# Fitting a minibinder to a MORN repeat

A tryptophan lies among tyrosines on the strands of the target, a MORN repeat variant from Flavobterium. Facing this aromatic surface is a helical minibinder of 65 residues.

Target: MRKLILLLSFIILSLSSCKTRPLNQKIDKKREGLWIEKYSQDSALYKSIGKYKNDDPIKKWRYYQNSKLIKKEKYKQSSCFTRIYHRNGKIQSKGKTVLDNSTKYAHWYYSGNWNFYNEKGKLILKRFYQKGDLVSETLVKK

Starting binder: MNEKEIKEILEKQIAAGMPPEKFLELFKKMDPEERKIAFEVYIIHKPHSKHIEELKEILEEDKKK

This is the structural model for those sequences.
């Protein structure tokens, strides 16, 4: 009797431990936890994977077009470190966006140094942004 | 407008932090070919917009014409 009860308790506990976390959930009408979204447009399939907390994107995000990685994001508080890729998988651009919550709608603007690369992975352009305004840019010869 | 012109305009606006509502306004004024290009740019740069479903509905209506 007691061994059967202990076995059932293990099974119940194991099932709870193996239970898949809710996907694409909303809590109080706000996106929460793990989100996987897929969009079909023409012959292209887009996919995004990441987490929300209270409708805010958090931590790492990955974006795909036809199973190829096109963008990675890393959210740290009010900053998002961004990498965008060419179709051949080489880096196309990288930089930072910063959140402005002072208005009704959240604004993620470019801030600081942004680097741009050709399809051979060579740096070709540097830009400097202040609150979304392009302040300077430099063509990189090579 | 061609693909290059659309991308240049949108990337400048995205860098400036264009609100999703402004993008939706611009999107509605485009023709169907321009919208395909603009959507691709938008989903790469601003995938967290609450308006993505409305954008997709507009694209689906374009296919019927």
């Amino acid at each position: 009797m007691r061994k059967l009860i202990l076995l059932l308790s293990f099974i119940i506990l194991s099932l709870s431990s193996c239970k898949t976390r809710p996907l694409n959930q909303k809590i109080d009408k706000k996106r929460e936890g793990l989100w996987i979204e897929k969009y079909s447009q023409d012959s292209a399939l887009y996919k995004s994977i990441g987490k929300y907390k209270n409708d805010d994107p958090i931590k790492k995000w990955r974006y795909y077009q036809n199973s190829k990685l096109i963008k990675k994001e890393k959210y740290k508080q009010s900053s998002c470190f961004t990498r965008i890729y060419h179709r051949n998988g080489k880096i196309q651009s990288k930089g930072k966006t910063v959140l402005d919550n002072s208005t009704k709608y959240a604004h993620w603007y470019y801030s600081g140094n942004w680097n741009f690369y050709n399809e051979k992975g060579k740096l070709i352009l540097k830009r400097f942004y202040q609150k979304g305004d392009l302040v300077s840019e430099t063509l990189v010869k090579k | 407008m061609n693909e290059k012109e659309i991308k240049e305009i949108l990337e400048k606006q995205i860098a400036a932090g264009m609100p999703p509502e402004k993008f939706l306004e611009l999107f509605k004024k485009m023709d169907p070919e321009e919208r395909k290009i603009a959507f691709e740019v938008y989903i790469i740069h601003k995938p967290h917009s609450k308006h993505i479903e409305e954008l997709k509905e507009i694209l689906e209506e374009d296919k019927k014409k």

That tryptophan, target W61, meets binder H48. Elsewhere, binder helices 3 and 4 cover target Y39 and Q41, while helix 1 and the following loop reach target Y110 and H107. All structures and changes in binding here are computed, not measured. Each variant is built on, and compared with, the best design so far.

## P47G

What happens when glycine replaces proline in the binder loop after helix 3?

Result: P47G is predicted to improve binding and is kept. Proline rests against target Y63, whereas glycine only grazes it. Neighboring binder H48 trades hydrogen bonds to target Y52 and Y63 for a backbone bond to Y52, so a more flexible loop may settle differently.

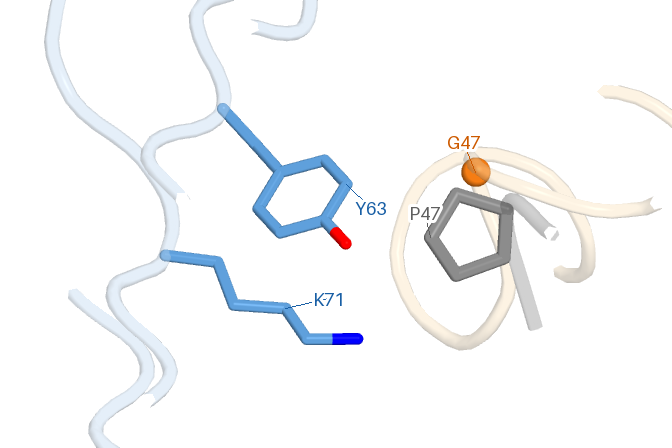
P47G beside target Y63 and K71, with the old side chain gray, the new residue orange and the target's residues blue. Dashes in these pictures mark polar contacts in a single prediction; some don't hold up in repeat predictions, and the text doesn't count them.

## E40R and H45M

How does helix 3 fare with a reversed charge and a methionine?

Result: Predicted binding holds level, and neither is kept. Arginine contacts target Y46 without glutamate's hydrogen bond, and position 45 loses its backbone bond to target K71. Rearranged hydrogen bonds at binder H48 may compensate.

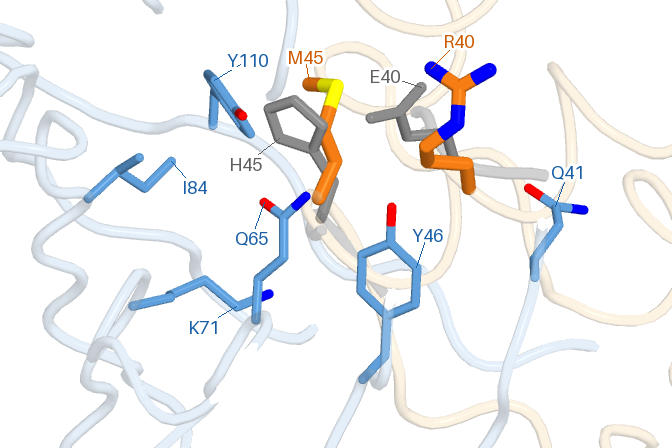
E40R and H45M near target Y46, K71 and Y110.

## E21G and G47R

Suppose helix 2 takes a glycine while the loop glycine becomes arginine?

Result: The pair is expected to hurt. Arginine reaches target Y39 and Y63 and hydrogen-bonds to S48, but position 21 leaves target Y105, and backbone bonds to target H107 and K71 disappear. Either substitution could be responsible.

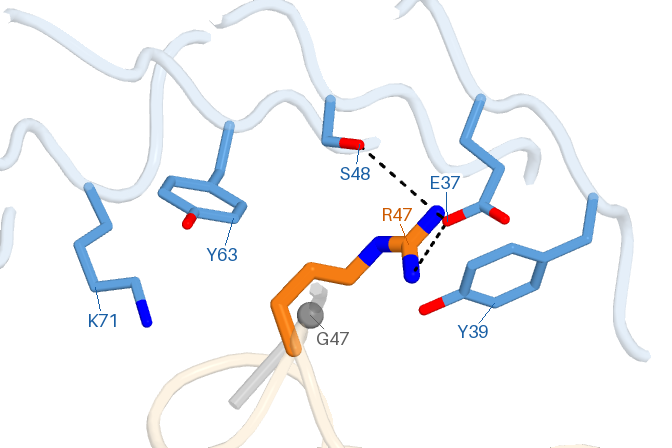
G47R among target Y39, S48 and Y63.

## I14Y and F39S

What if helix 1 gains an aromatic ring and helix 3 gives one up?

Result: A large predicted loss follows. Position 14 loses its faint contact with target W108 and Y110. Binder F39 leans on target Y39, whereas serine merely brushes target Q41. Lost aromatic packing is a plausible cause, though not an isolated one.

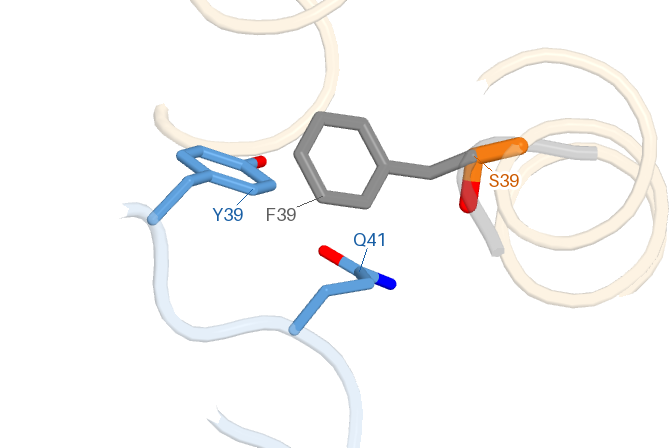
F39S opposite target Y39 and Q41.

## I43A and G47A

What do alanines do in helix 3 and the following loop?

Result: Together they are predicted to impair binding. Binder A47 gains packing against target Y63, but A43 scarcely reaches target Y46, which isoleucine covers. The cost could lie in the shorter side chain, a stiffer loop, or both.

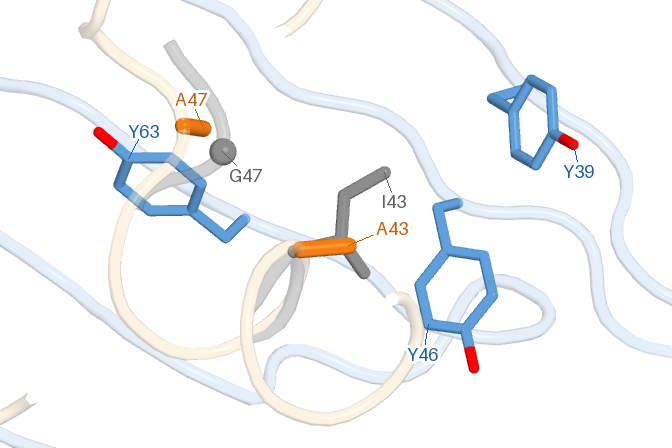
I43A and G47A with target Y39, Y46 and Y63.

## K56L

How does leucine compare with lysine on helix 4?

Result: K56L is expected to help and is carried forward. Leucine retains the contact with target Y39 and adds Q41, while binder K50 gains a salt bridge to target D55 but nears positive R31. A compact nonpolar side chain probably suits the tyrosine ring better than a charged one.

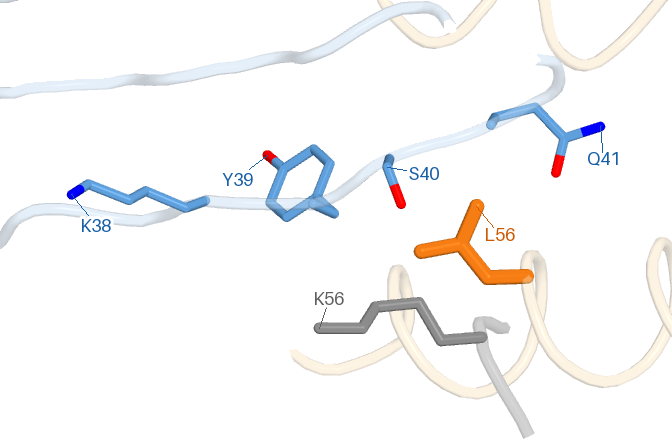
K56L beside target Y39 and Q41.

## I43V

Does trimming one carbon from this helix 3 residue matter?

Result: Predicted binding is essentially unchanged, so isoleucine stays. Valine touches target Y39 as well as Y46, while binder K63 loses its salt bridge to target D42. Either branched side chain appears to fit.

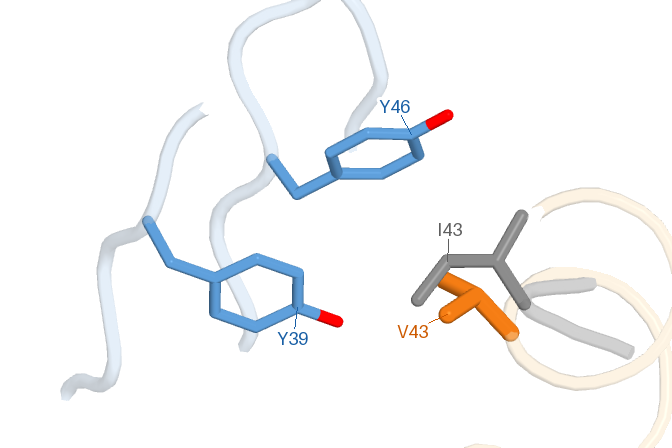
I43V against target Y39 and Y46.

## I43V and K46F

And if that valine comes with a phenylalanine in the following loop?

Result: The pair is predicted to boost binding, and both join the best design so far. Valine again spans target Y39 and Y46, and binder H48 regains its backbone bond to target Y52. Since I43V alone is neutral, K46F appears to make the difference, by itself or with valine. Its contacts do not explain why: lysine skims target K71, and phenylalanine has no lasting target partner.

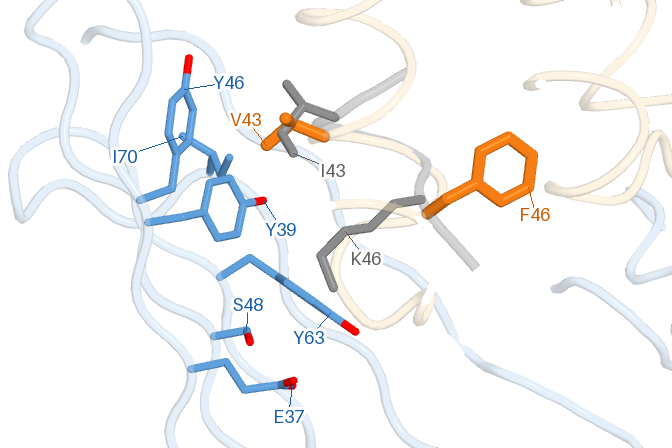
I43V and K46F near target Y39, Y46 and Y63.

## K50S

What comes of a small, uncharged residue further along the loop?

Result: The variant ties by the score and is set aside. Lysine only grazes target R31 and D55, and serine only R31, so little seems at stake.

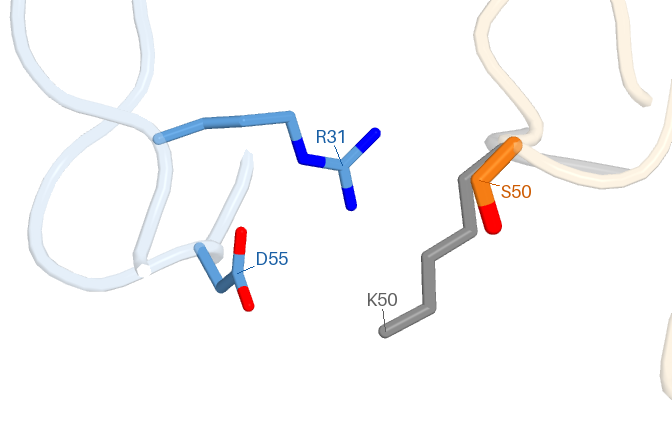
K50S near target R31 and D55.

## A15N and H48Q

How do amide side chains fare in helix 1 and the loop after helix 3?

Result: They are predicted to diminish binding. Asparagine preserves alanine's backbone bond with target Y110 but loses target Y129. Glutamine retains much of histidine's hydrogen bonding and its contact with target W61, yet leaves target P57. Either loss of packing may matter.

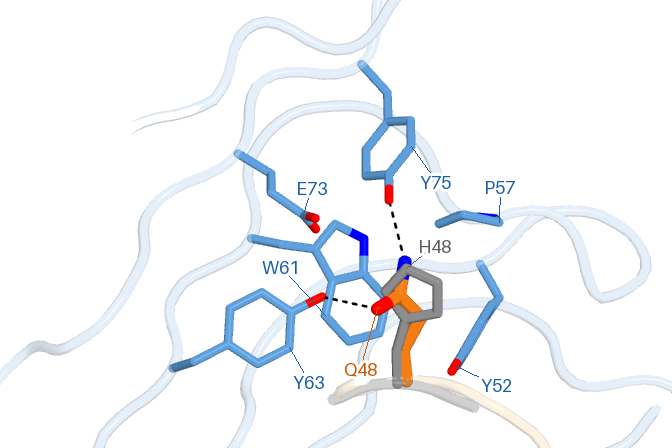
H48Q among target Y52, P57, W61, Y63 and Y75.

## G17H and I52G

What if the first loop gives up a glycine and helix 4 acquires one?

Result: This variant is far inferior by the score. Histidine adds packing against target H107, Y109 and G132, but binder A15 loses its backbone bond with target Y110. Position 52 lets go of target Y39, and glycine may also loosen the helix. The two effects cannot be separated here.

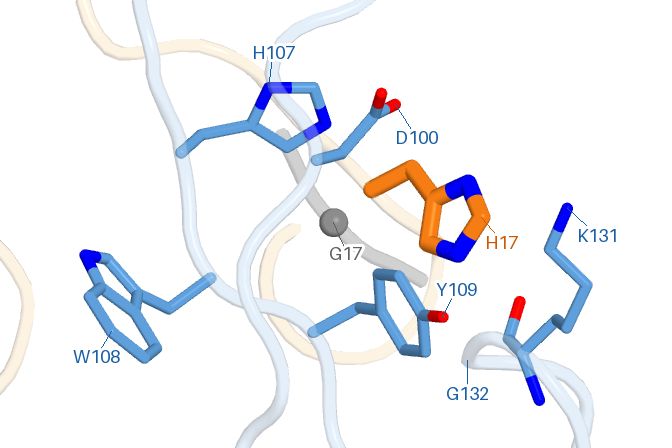
G17H beside target H107, Y109, K131 and G132.

## E21L and F39Y

What follows from leucine on helix 2 and an added hydroxyl on helix 3?

Result: The predicted loss is large. Leucine, like glutamate, contacts target Y105. The binder's new tyrosine keeps target Q41 and Y46, but both it and binder V43 lose target Y39. The hydroxyl may disturb this cluster, although E21L could contribute.

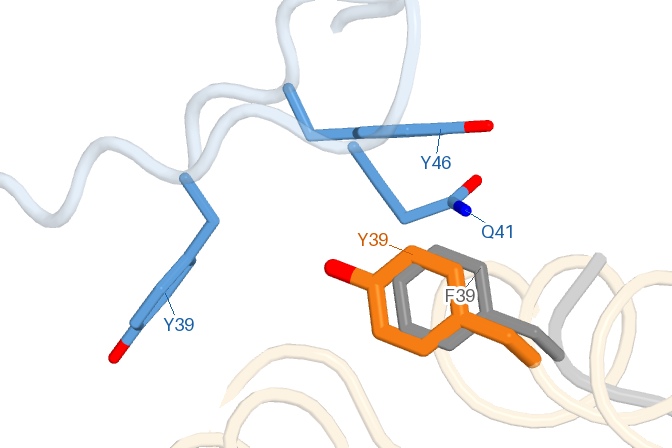
Binder F39Y facing target Y39, Q41 and Y46.

## K36R

Does the kind of positive charge matter at this helix 3 position?

Result: No clear change in binding is predicted, and lysine remains. Both side chains make only glancing contact with target D42.

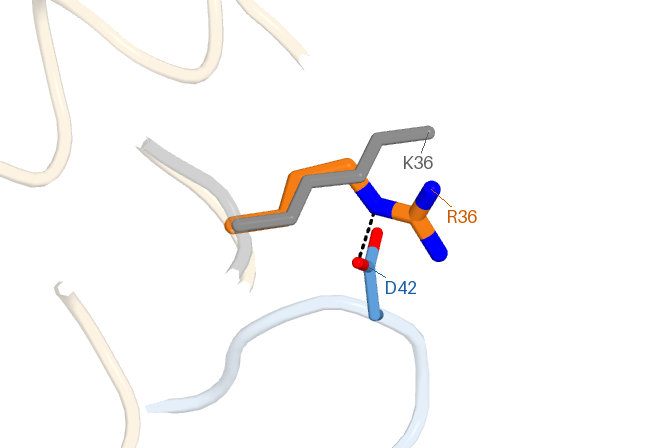
K36R near target D42.

## K63T

What does threonine do near the end of helix 4?

Result: Predicted binding stays about the same, and K63T is not adopted. The salt bridge to target D42 vanishes with nothing in its place, suggesting that it contributes little, as is common for ion pairs exposed to water.

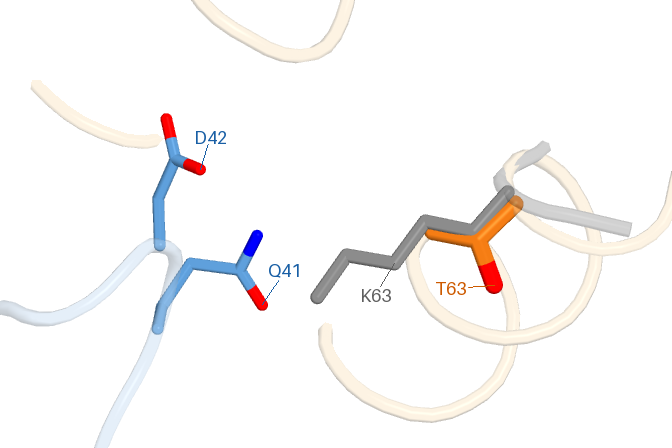
K63T near target Q41 and D42.

## K50R

How does arginine fare at loop position 50?

Result: It is expected neither to help nor to hurt, so lysine stays. Arginine turns faint contacts into a salt bridge with target D55 and a close approach to positive target R31. Attraction and repulsion may cancel.

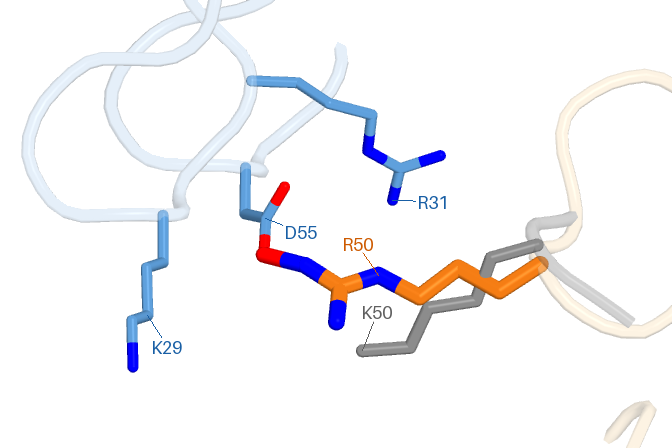
K50R with target R31 and D55.

## I44E

What happens when an acid replaces this isoleucine on helix 3?

Result: I44E is predicted to impair binding. The backbone bond to target K71 and the contact with target I84 both persist, so the contacts alone give no explanation. Holding a charge against nonpolar I84 is probably costly.

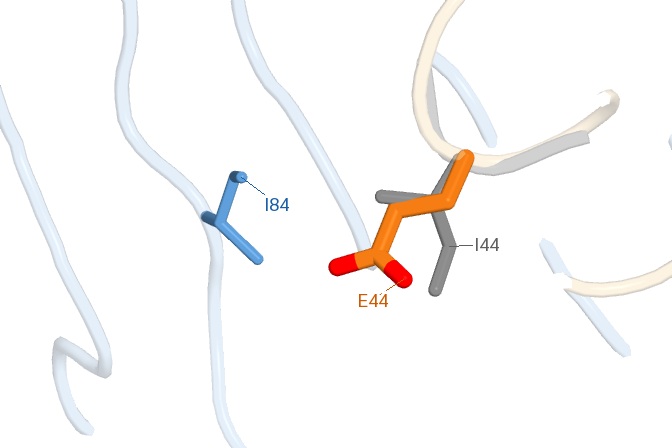
I44E beside target I84.

## L56E

And the same acid on helix 4?

Result: L56E brings a predicted loss. Glutamate stays on target Y39 but loses Q41. Both charged residues tried here trail leucine, which suggests a preference for nonpolar packing.

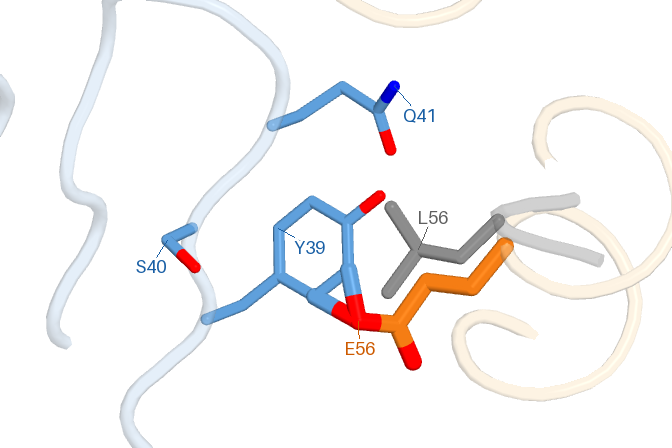
L56E opposite target Y39, S40 and Q41.

## H45R and L56W

What do larger side chains do on helices 3 and 4?

Result: The combination is expected to hurt. Arginine replaces histidine's light contacts with hydrogen bonds to target Y110 and, through its backbone, K71. Tryptophan bonds to the backbone of target S40 but loses Q41, while binder F39 and V43 leave target Y39. Its bulk may crowd them, though H45R could share the blame.

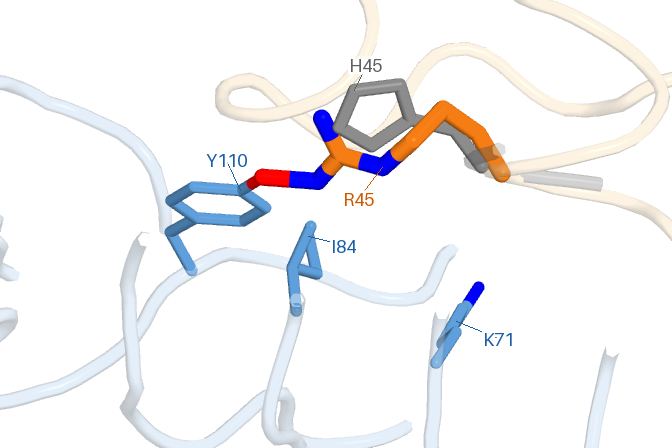
H45R near target K71, I84 and Y110.

## The final design

The best design overall carries I43V, K46F, P47G and K56L, for a large predicted gain in binding over the start.

Final binder: MNEKEIKEILEKQIAAGMPPEKFLELFKKMDPEERKIAFEVYVIHFGHSKHIEELLEILEEDKKK

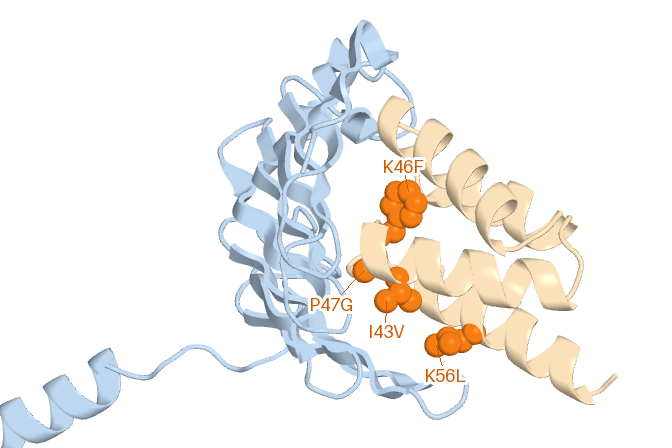
The final complex, with the target pale blue, the binder pale orange and the side chains that differ from the start as orange spheres.

## What this target wants

The predictions favor a nonpolar cluster over target Y39, Q41 and Y46: phenylalanine at binder position 39, valine or isoleucine at 43, isoleucine at 52 and leucine at 56. They also favor nonpolar binder I44 against target I84.

In the loop after helix 3, they favor glycine at 47 and, alongside V43, phenylalanine at 46, with binder H48 resting against target P57, W61 and Y63. Small binder residues A15 and G17 supply backbone bonds to target Y110 and H107. Support for positions 15, 17, 39, 48 and 52 is less direct, because each changes only in a pair.

The predictions argue against glutamate at 44, charge at 56 and, more tentatively, deeply trimming or enlarging the cluster's side chains. Salt bridges at binder positions 50 and 63 appear to offer little.